Our target is a helix-turn-helix domain-containing protein from Stenotrophomonas.

Target sequence: MLTEFGKALRKLRIDFSLTLGGLGELLGVSAAFLSAVETGRKPVPSNLLAKLQSQLPIGQETLRSLEVAAAKQMNEVVVGLGSQRNDRARELAVAFARRFDTMDAEEVEKMFAQLDKLK

Starting nanobody, numbered sequentially along the chain: EVQLVESGGGLVQPGGSLTLSCAASGFTYSIDIMAWYRQAPGKKRELVAGIDDDGYTGYADSVKGRFTISRDNAKNSVYLQMNSLRAEDTAVYYCAAVRDDPSRGGRSKRYWGQGTLVTVSS

Modelled complex:
């Protein structure tokens, strides 16, 4: 049975006429690993969506759908700090990571509201 | 020997309908994706619609709502119902089958039919 992300990934593959093996070639992973991701036996890797976007001309609506589904099936999200030169921003990322596990639903919604303002 | 044979092309007036069929033979393993592509004169071949062996479908934006792809796995056949046809749909339509090829270490391989001409003209 496919997870929510698995269904979205399957549709993406069909939209680009790619088998599991074909997508694996583009992403540098095995078909077996992708099958496990589609069925929920493995989490979605933190860099998978970025790799997909770099290899395929994915529309924004499709990308958003994939992001929502992936969040339900990730063990971690990685924020790379190597290109960030603002020390306060680097401090913010570390502070956010410390607080994330203990955020309740109200705090999460407040954070979404703040992120929406940055658009 | 792997063969994909299209049929159903022809001349049709704008607003009309046409059904394309494609039969695949010679495959020793199931076909993962069957699809329709089209190529108009002077343009690159483009994907029109695809369907996997579980019935999941995908469509080009230009044909959504007008074209329907369907598949009969028992017959290894794929169909394209084309409605509300427009002059811009004029092209040679190609059937394609995609599967992971054991002789290439499981890497994907795409097979093509010879094409069937669809002309939409008054």

Every structure and binding outcome here comes from computation, not measurement.

## Variant 1: Y56->E

We begin in the binder's CDR2 with Y56->E, replacing a tyrosine that rests against target L2, R10 and I14. Predicted affinity is reduced, so the starting design remains our parent sequence. The variant has no reliable bound arrangement to inspect, but a negative charge near R10 apparently cannot make up for losing the ring.

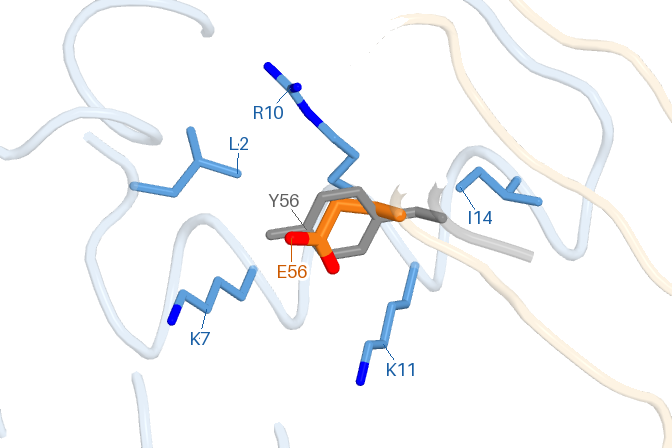
Y56->E, with the old side chain in gray, the new one in orange, and target L2, K7, R10, K11 and I14 in blue. Only one of the repeated predictions is pictured each time, with dashes for its possible hydrogen bonds; the description keeps to bonds found in a majority of the models.

## Variant 2: V98->T

In CDR3, V98->T puts a hydroxyl on a side chain that leans on target T19. Predicted target engagement is comparable to that of the parent sequence, which we keep. Threonine only grazes target S17 and T19. Binder S108 gains hydrogen bonds to T19, while binder D100 loses one to the backbone of target G21, so gains and losses may cancel.

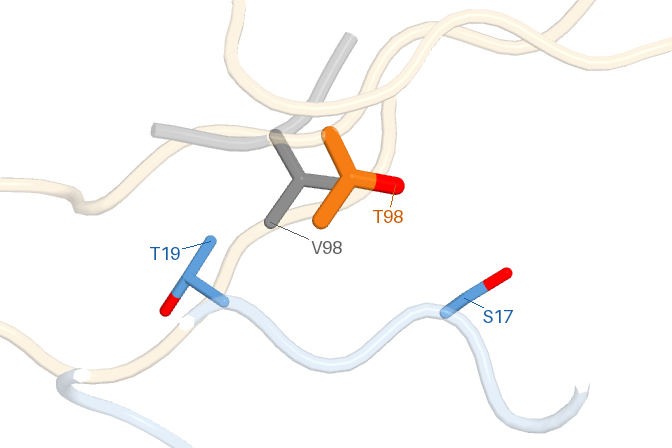
V98->T beside target S17 and T19.

## Variant 3: Y56->F

Y56->F removes just the hydroxyl from the ring lying against target L2, R10 and I14. This variant is predicted to bind far more avidly, and it becomes the parent sequence. Phenylalanine keeps those neighbors and adds target K7 and K11. Remember that lysine and arginine have long hydrocarbon stems: together with leucine and isoleucine, they probably form a surface that suits a wholly nonpolar ring.

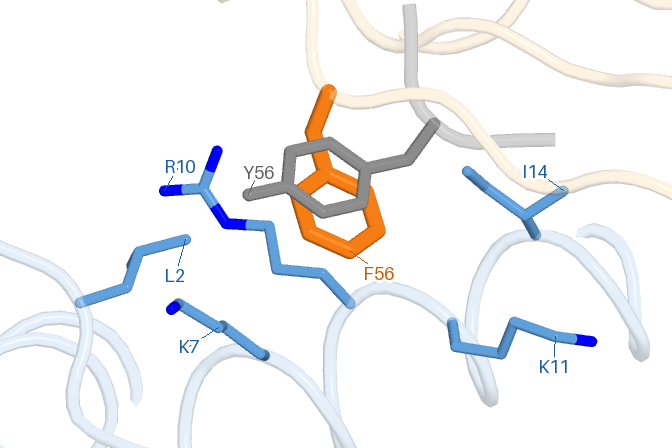
Y56->F among target L2, K7, R10, K11 and I14.

## Variant 4: R110->D

R110->D reverses the charge of a CDR3 residue that touches target S17 and hydrogen-bonds to it. The computed call is much worse, and we leave the mutation behind. Aspartate hardly reaches S17, which suggests that arginine's length and hydrogen-bond donors matter here.

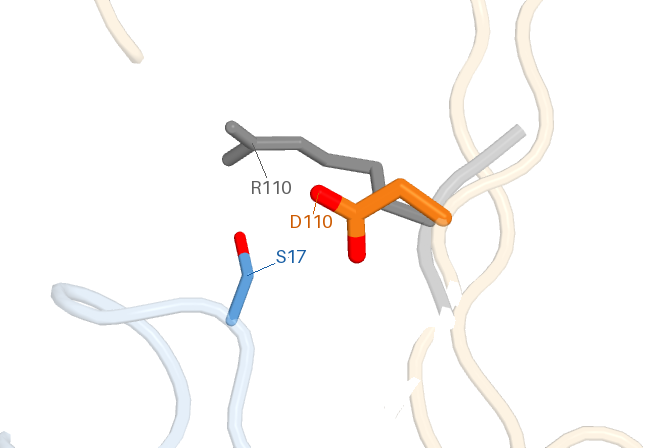
R110->D next to target S17.

## Variant 5: G106->N

G106->N adds a side chain to a CDR3 glycine whose backbone hydrogen-bonds to that of target G22. At a glance, the prediction seems binding-neutral, and the parent sequence stands. The asparagine's backbone bonds to target E25 instead, plausibly an even trade.

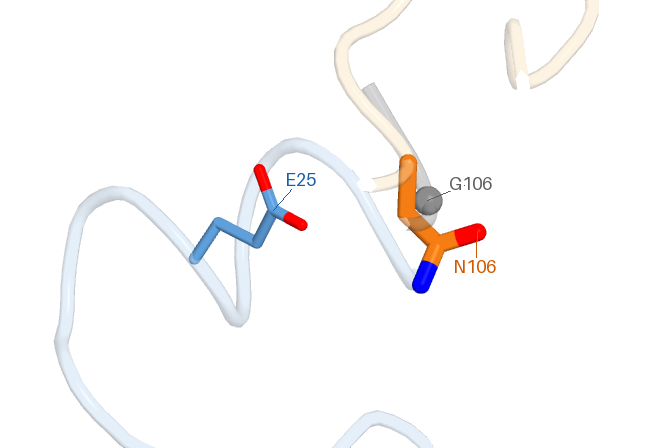
G106->N near target E25.

## Variant 6: S108->N

S108->N enlarges a CDR3 serine that sits against target L18 and hydrogen-bonds to both the side chain and backbone of T19. With this mutation, the binder is expected to bind less avidly, so serine stays. Asparagine keeps those bonds and adds one to the backbone of target S17, so its own contacts don't explain the drop. Binder R110 does lose its packing against S17, perhaps through crowding.

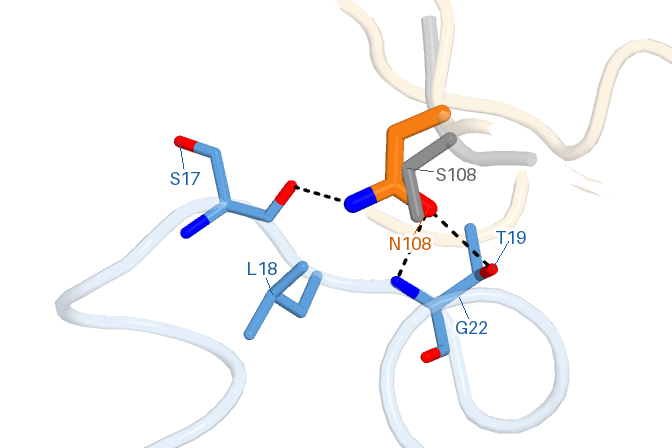
S108->N with target S17, L18, T19 and G22.

## Variant 7: I51->L + R107->Y

Now consider I51->L + R107->Y. In CDR2, I51 only brushes target I14, while R107 in CDR3 forms a salt bridge with target E25. Predicted affinity is sharply reduced, and neither mutation is kept. No dependable complex emerges. Losing the salt bridge is a plausible cause, but we cannot separate the two changes.

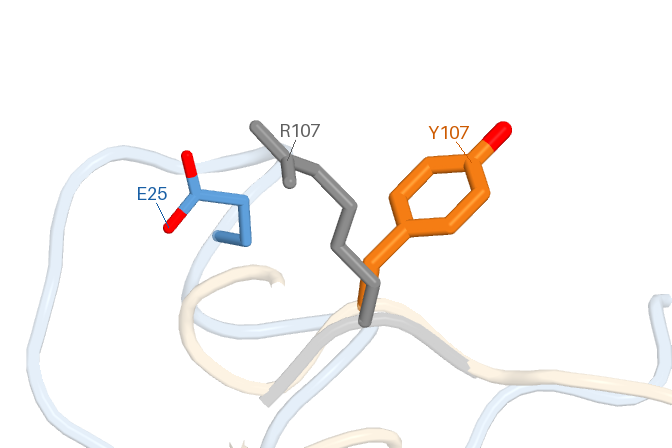
R107->Y near target E25.

## Variant 8: S108->F

S108->F puts a large ring in place of the serine that contacts target L18 and bonds to T19. Modelled engagement falls far below that of the parent sequence, which we retain. The binder cannot be placed with confidence. Phenylalanine has no hydroxyl to offer T19, and it is probably too bulky as well.

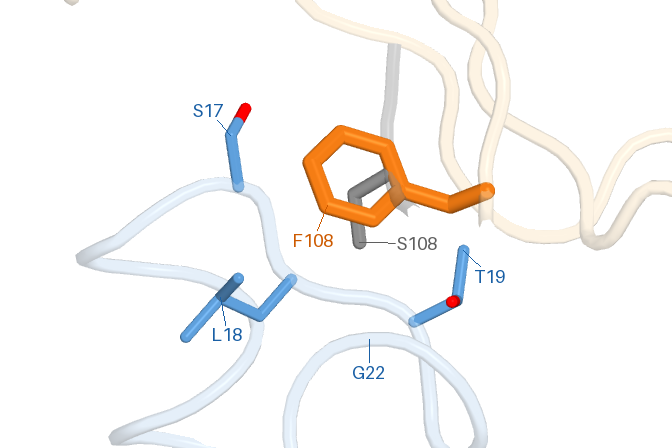
S108->F with target S17, L18, T19 and G22.

## Variant 9: I33->L + F56->Y

I33->L + F56->Y alters a CDR1 residue that skims target R13, I14 and L18, and restores the hydroxyl on the ring contacting target L2, K7, R10, K11 and I14. The variant is predicted to bind far less avidly than the parent sequence, and we set it aside. Leucine settles against target I14, S17 and L18, but tyrosine holds only L2 and R10. Given variant 3, the hydroxyl is the likelier cause, although leucine's own effect is unknown.

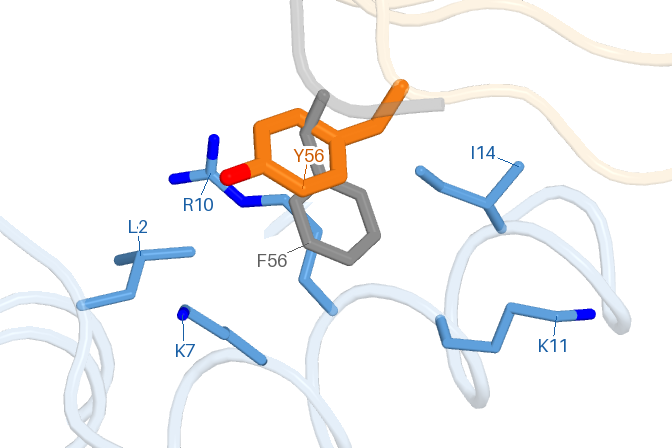
F56->Y among target L2, K7, R10, K11 and I14.

## Variant 10: F56->D

F56->D swaps the ring spanning that same target patch for a short, acidic side chain. The computed verdict is much worse, so phenylalanine stays. There is no trustworthy pose, but aspartate presumably cannot cover the nonpolar surface, even with positive charges nearby.

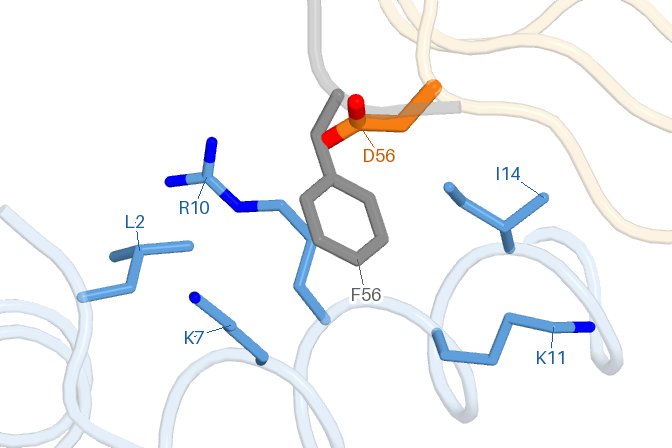
F56->D with target L2, K7, R10, K11 and I14.

## Variant 11: G50->W

G50->W puts the largest side chain on a CDR2 glycine in faint contact with target I14. On a quick reading of the prediction, it hurts binding badly, and we keep glycine. No convincing bound arrangement appears, and a reasonable guess is that tryptophan has no room so close to the target helix.

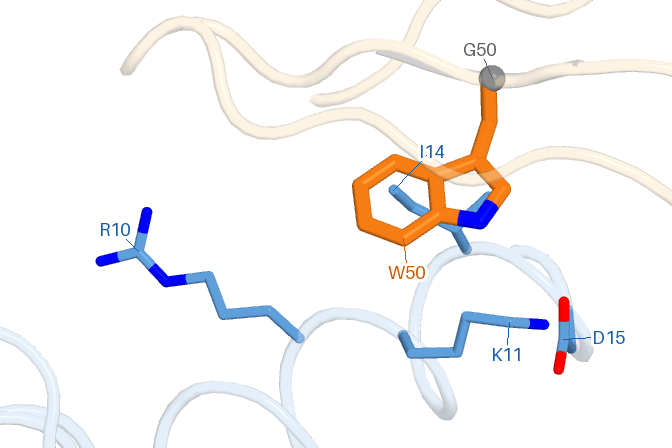
G50->W laid onto the earlier design's pose, with target R10, K11, I14 and D15.

## Variant 12: R99->Y

R99->Y changes a CDR3 arginine that scarcely meets target T19. With tyrosine, the binder is expected to bind much less avidly, so the parent sequence stands. The new residue is just as marginal to T19, and binder S108 loses contact with target L18. That hardly explains so large a drop, though the loop's shape may be affected.

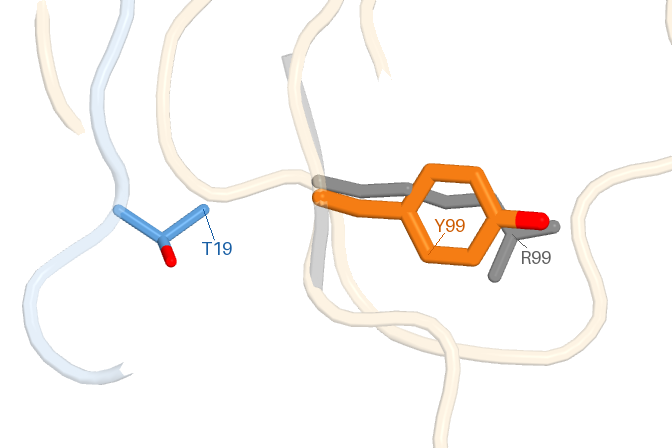
R99->Y near target T19.

## Variant 13: F56->Q

F56->Q offers a neutral, polar side chain where the ring meets target L2, K7, R10, K11 and I14. Computed affinity is greatly reduced, and the mutation is dropped. The complex is again too uncertain to inspect. Since glutamine is uncharged, the trouble at this position seems to extend to polar side chains generally.

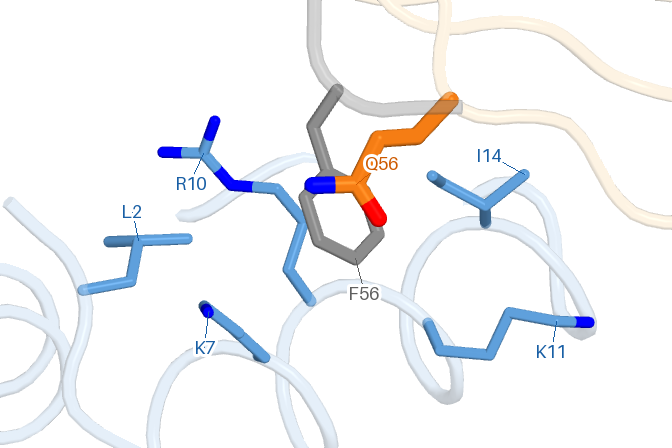
F56->Q with target L2, K7, R10, K11 and I14.

## Variant 14: Y29->V

Y29->V shrinks a CDR1 residue that has no lasting contact with the target. Predicted engagement improves, and this variant becomes the parent sequence. Valine makes no consistent contact either, so the interface gives us no explanation.

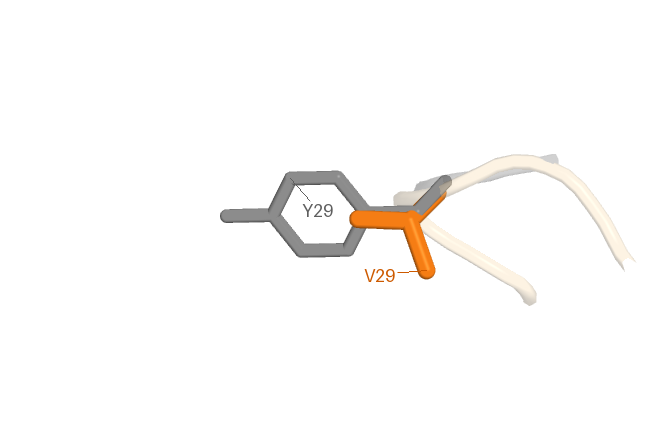
Y29->V, with no target residue close enough to be drawn.

## Variant 15: D32->E + D52->L

D32->E + D52->L changes two aspartates. In CDR1, D32 touches target T19 and hydrogen-bonds to the backbone of L20; in CDR2, D52 forms a salt bridge with target R10. The variant is predicted to bind more avidly, and both mutations join the parent sequence.

Glutamate keeps the old contacts and adds a salt bridge to target R13, presumably through its longer reach. Leucine gives up a salt bridge but lies against target R10 and I14, while binder D54 still pairs with R10's charge. Either mutation, or both, could account for the gain.

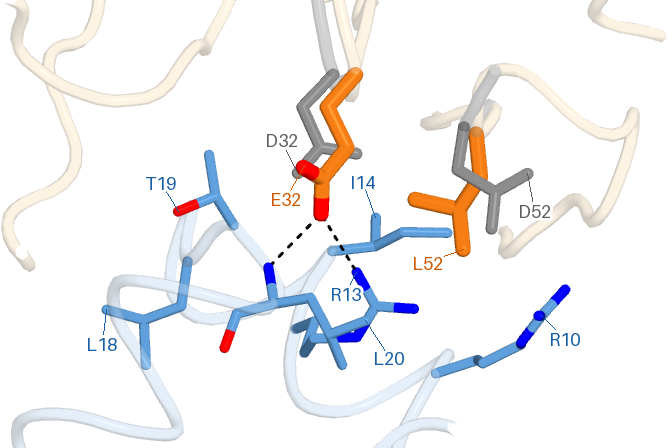
D32->E + D52->L with target R10, R13, I14, L18, T19 and L20.

## Variant 16: V98->T

V98->T returns in the updated parent sequence, where the valine rests against target S17. The computed call is no real difference, and valine stays. Threonine again makes only glancing contact with target S17 and T19, suggesting that either of these similarly shaped residues fits.

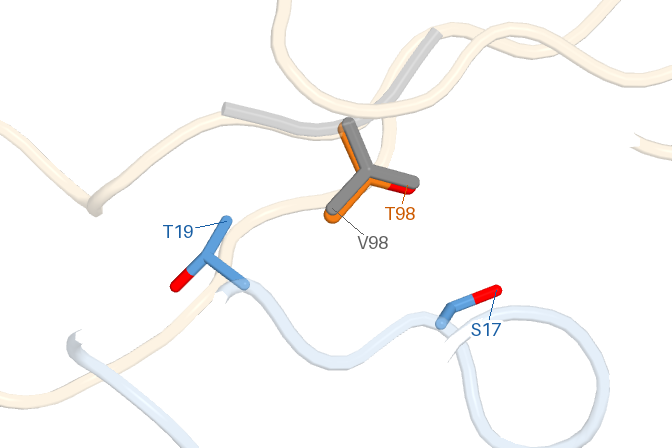
V98->T beside target S17 and T19.

## Variant 17: G106->S + S108->L

G106->S + S108->L changes a glycine that now just brushes target G21, G22 and E25, along with the serine that touches target L18 and bonds to T19. In brief, the pair seems to hurt predicted binding, and we keep neither. The new serine only grazes E25, while leucine contacts L18 and T19 without the hydrogen bonds. Binder V98 and R110 also lose packing against target S17. This fits a preference for a small residue at 108, though the two mutations' effects are not separated.

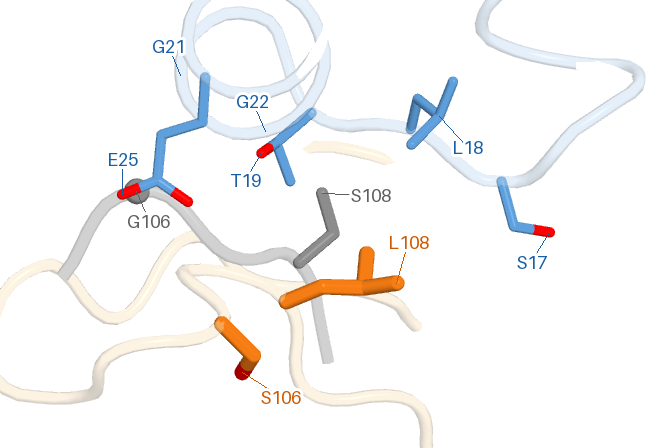
G106->S + S108->L with target S17, L18, T19, G21, G22 and E25.

## Variant 18: F56->D

F56->D comes up again, now with leucine at binder position 52, replacing the ring against target L2, K7, R10, K11 and I14. With this mutation, the binder is expected to bind far less avidly, and the parent sequence stands. This time we can see aspartate touching R10 and forming a salt bridge with it, while the ring's other contacts vanish. The charge pair appears to be a poor substitute for broad nonpolar packing.

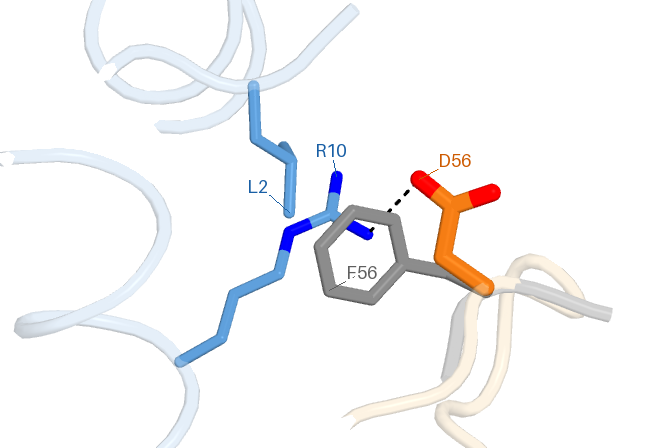
F56->D with the old binder laid onto the new pose, beside target L2 and R10.

## What this target wants

The best design carries Y29->V + D32->E + D52->L + Y56->F. It is predicted to bind far better than the starting nanobody, and its interface is modelled with confidence.

Final sequence: EVQLVESGGGLVQPGGSLTLSCAASGFTVSIEIMAWYRQAPGKKRELVAGILDDGFTGYADSVKGRFTISRDNAKNSVYLQMNSLRAEDTAVYYCAAVRDDPSRGGRSKRYWGQGTLVTVSS

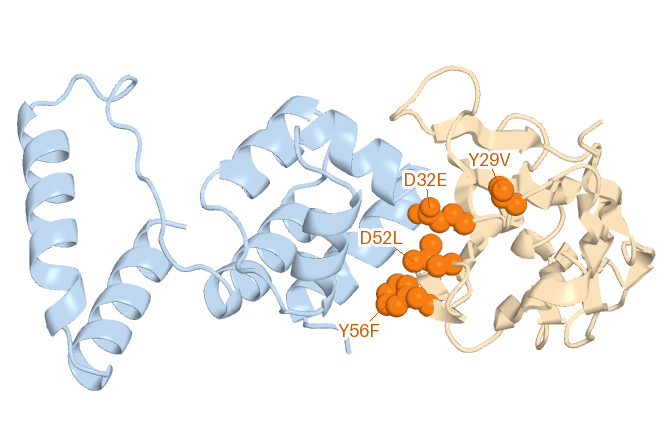
The whole final complex, with the target in pale blue, the binder in pale orange, and side chains that differ from the start as orange spheres.

So what do the predictions favor? Most clearly, they favor phenylalanine at binder position 56, covering target L2, K7, R10, K11 and I14. Although that patch is rich in positive charge, every acidic or polar alternative tried does worse, even tyrosine. Around it, the favored design has a nonpolar L52 against target R10 and I14, and acidic D54 and E32 paired with target R10 and R13 respectively. The evidence supports L52 and E32 only as a pair.

Along the target's S17 to T19 loop, the predictions favor hydrogen bonds from side chains that fit: a small serine at binder position 108 and a long arginine at 110. Binder Y37 and D100 also bond to this loop, though neither is varied, and position 98 accepts valine or threonine. Valine at 29 and arginine at 99 are each preferred to tyrosine, for reasons the contacts leave open.

Finally, the predictions argue against a polar side chain at binder position 56, added bulk at 50 or 108, and a short acid at 110.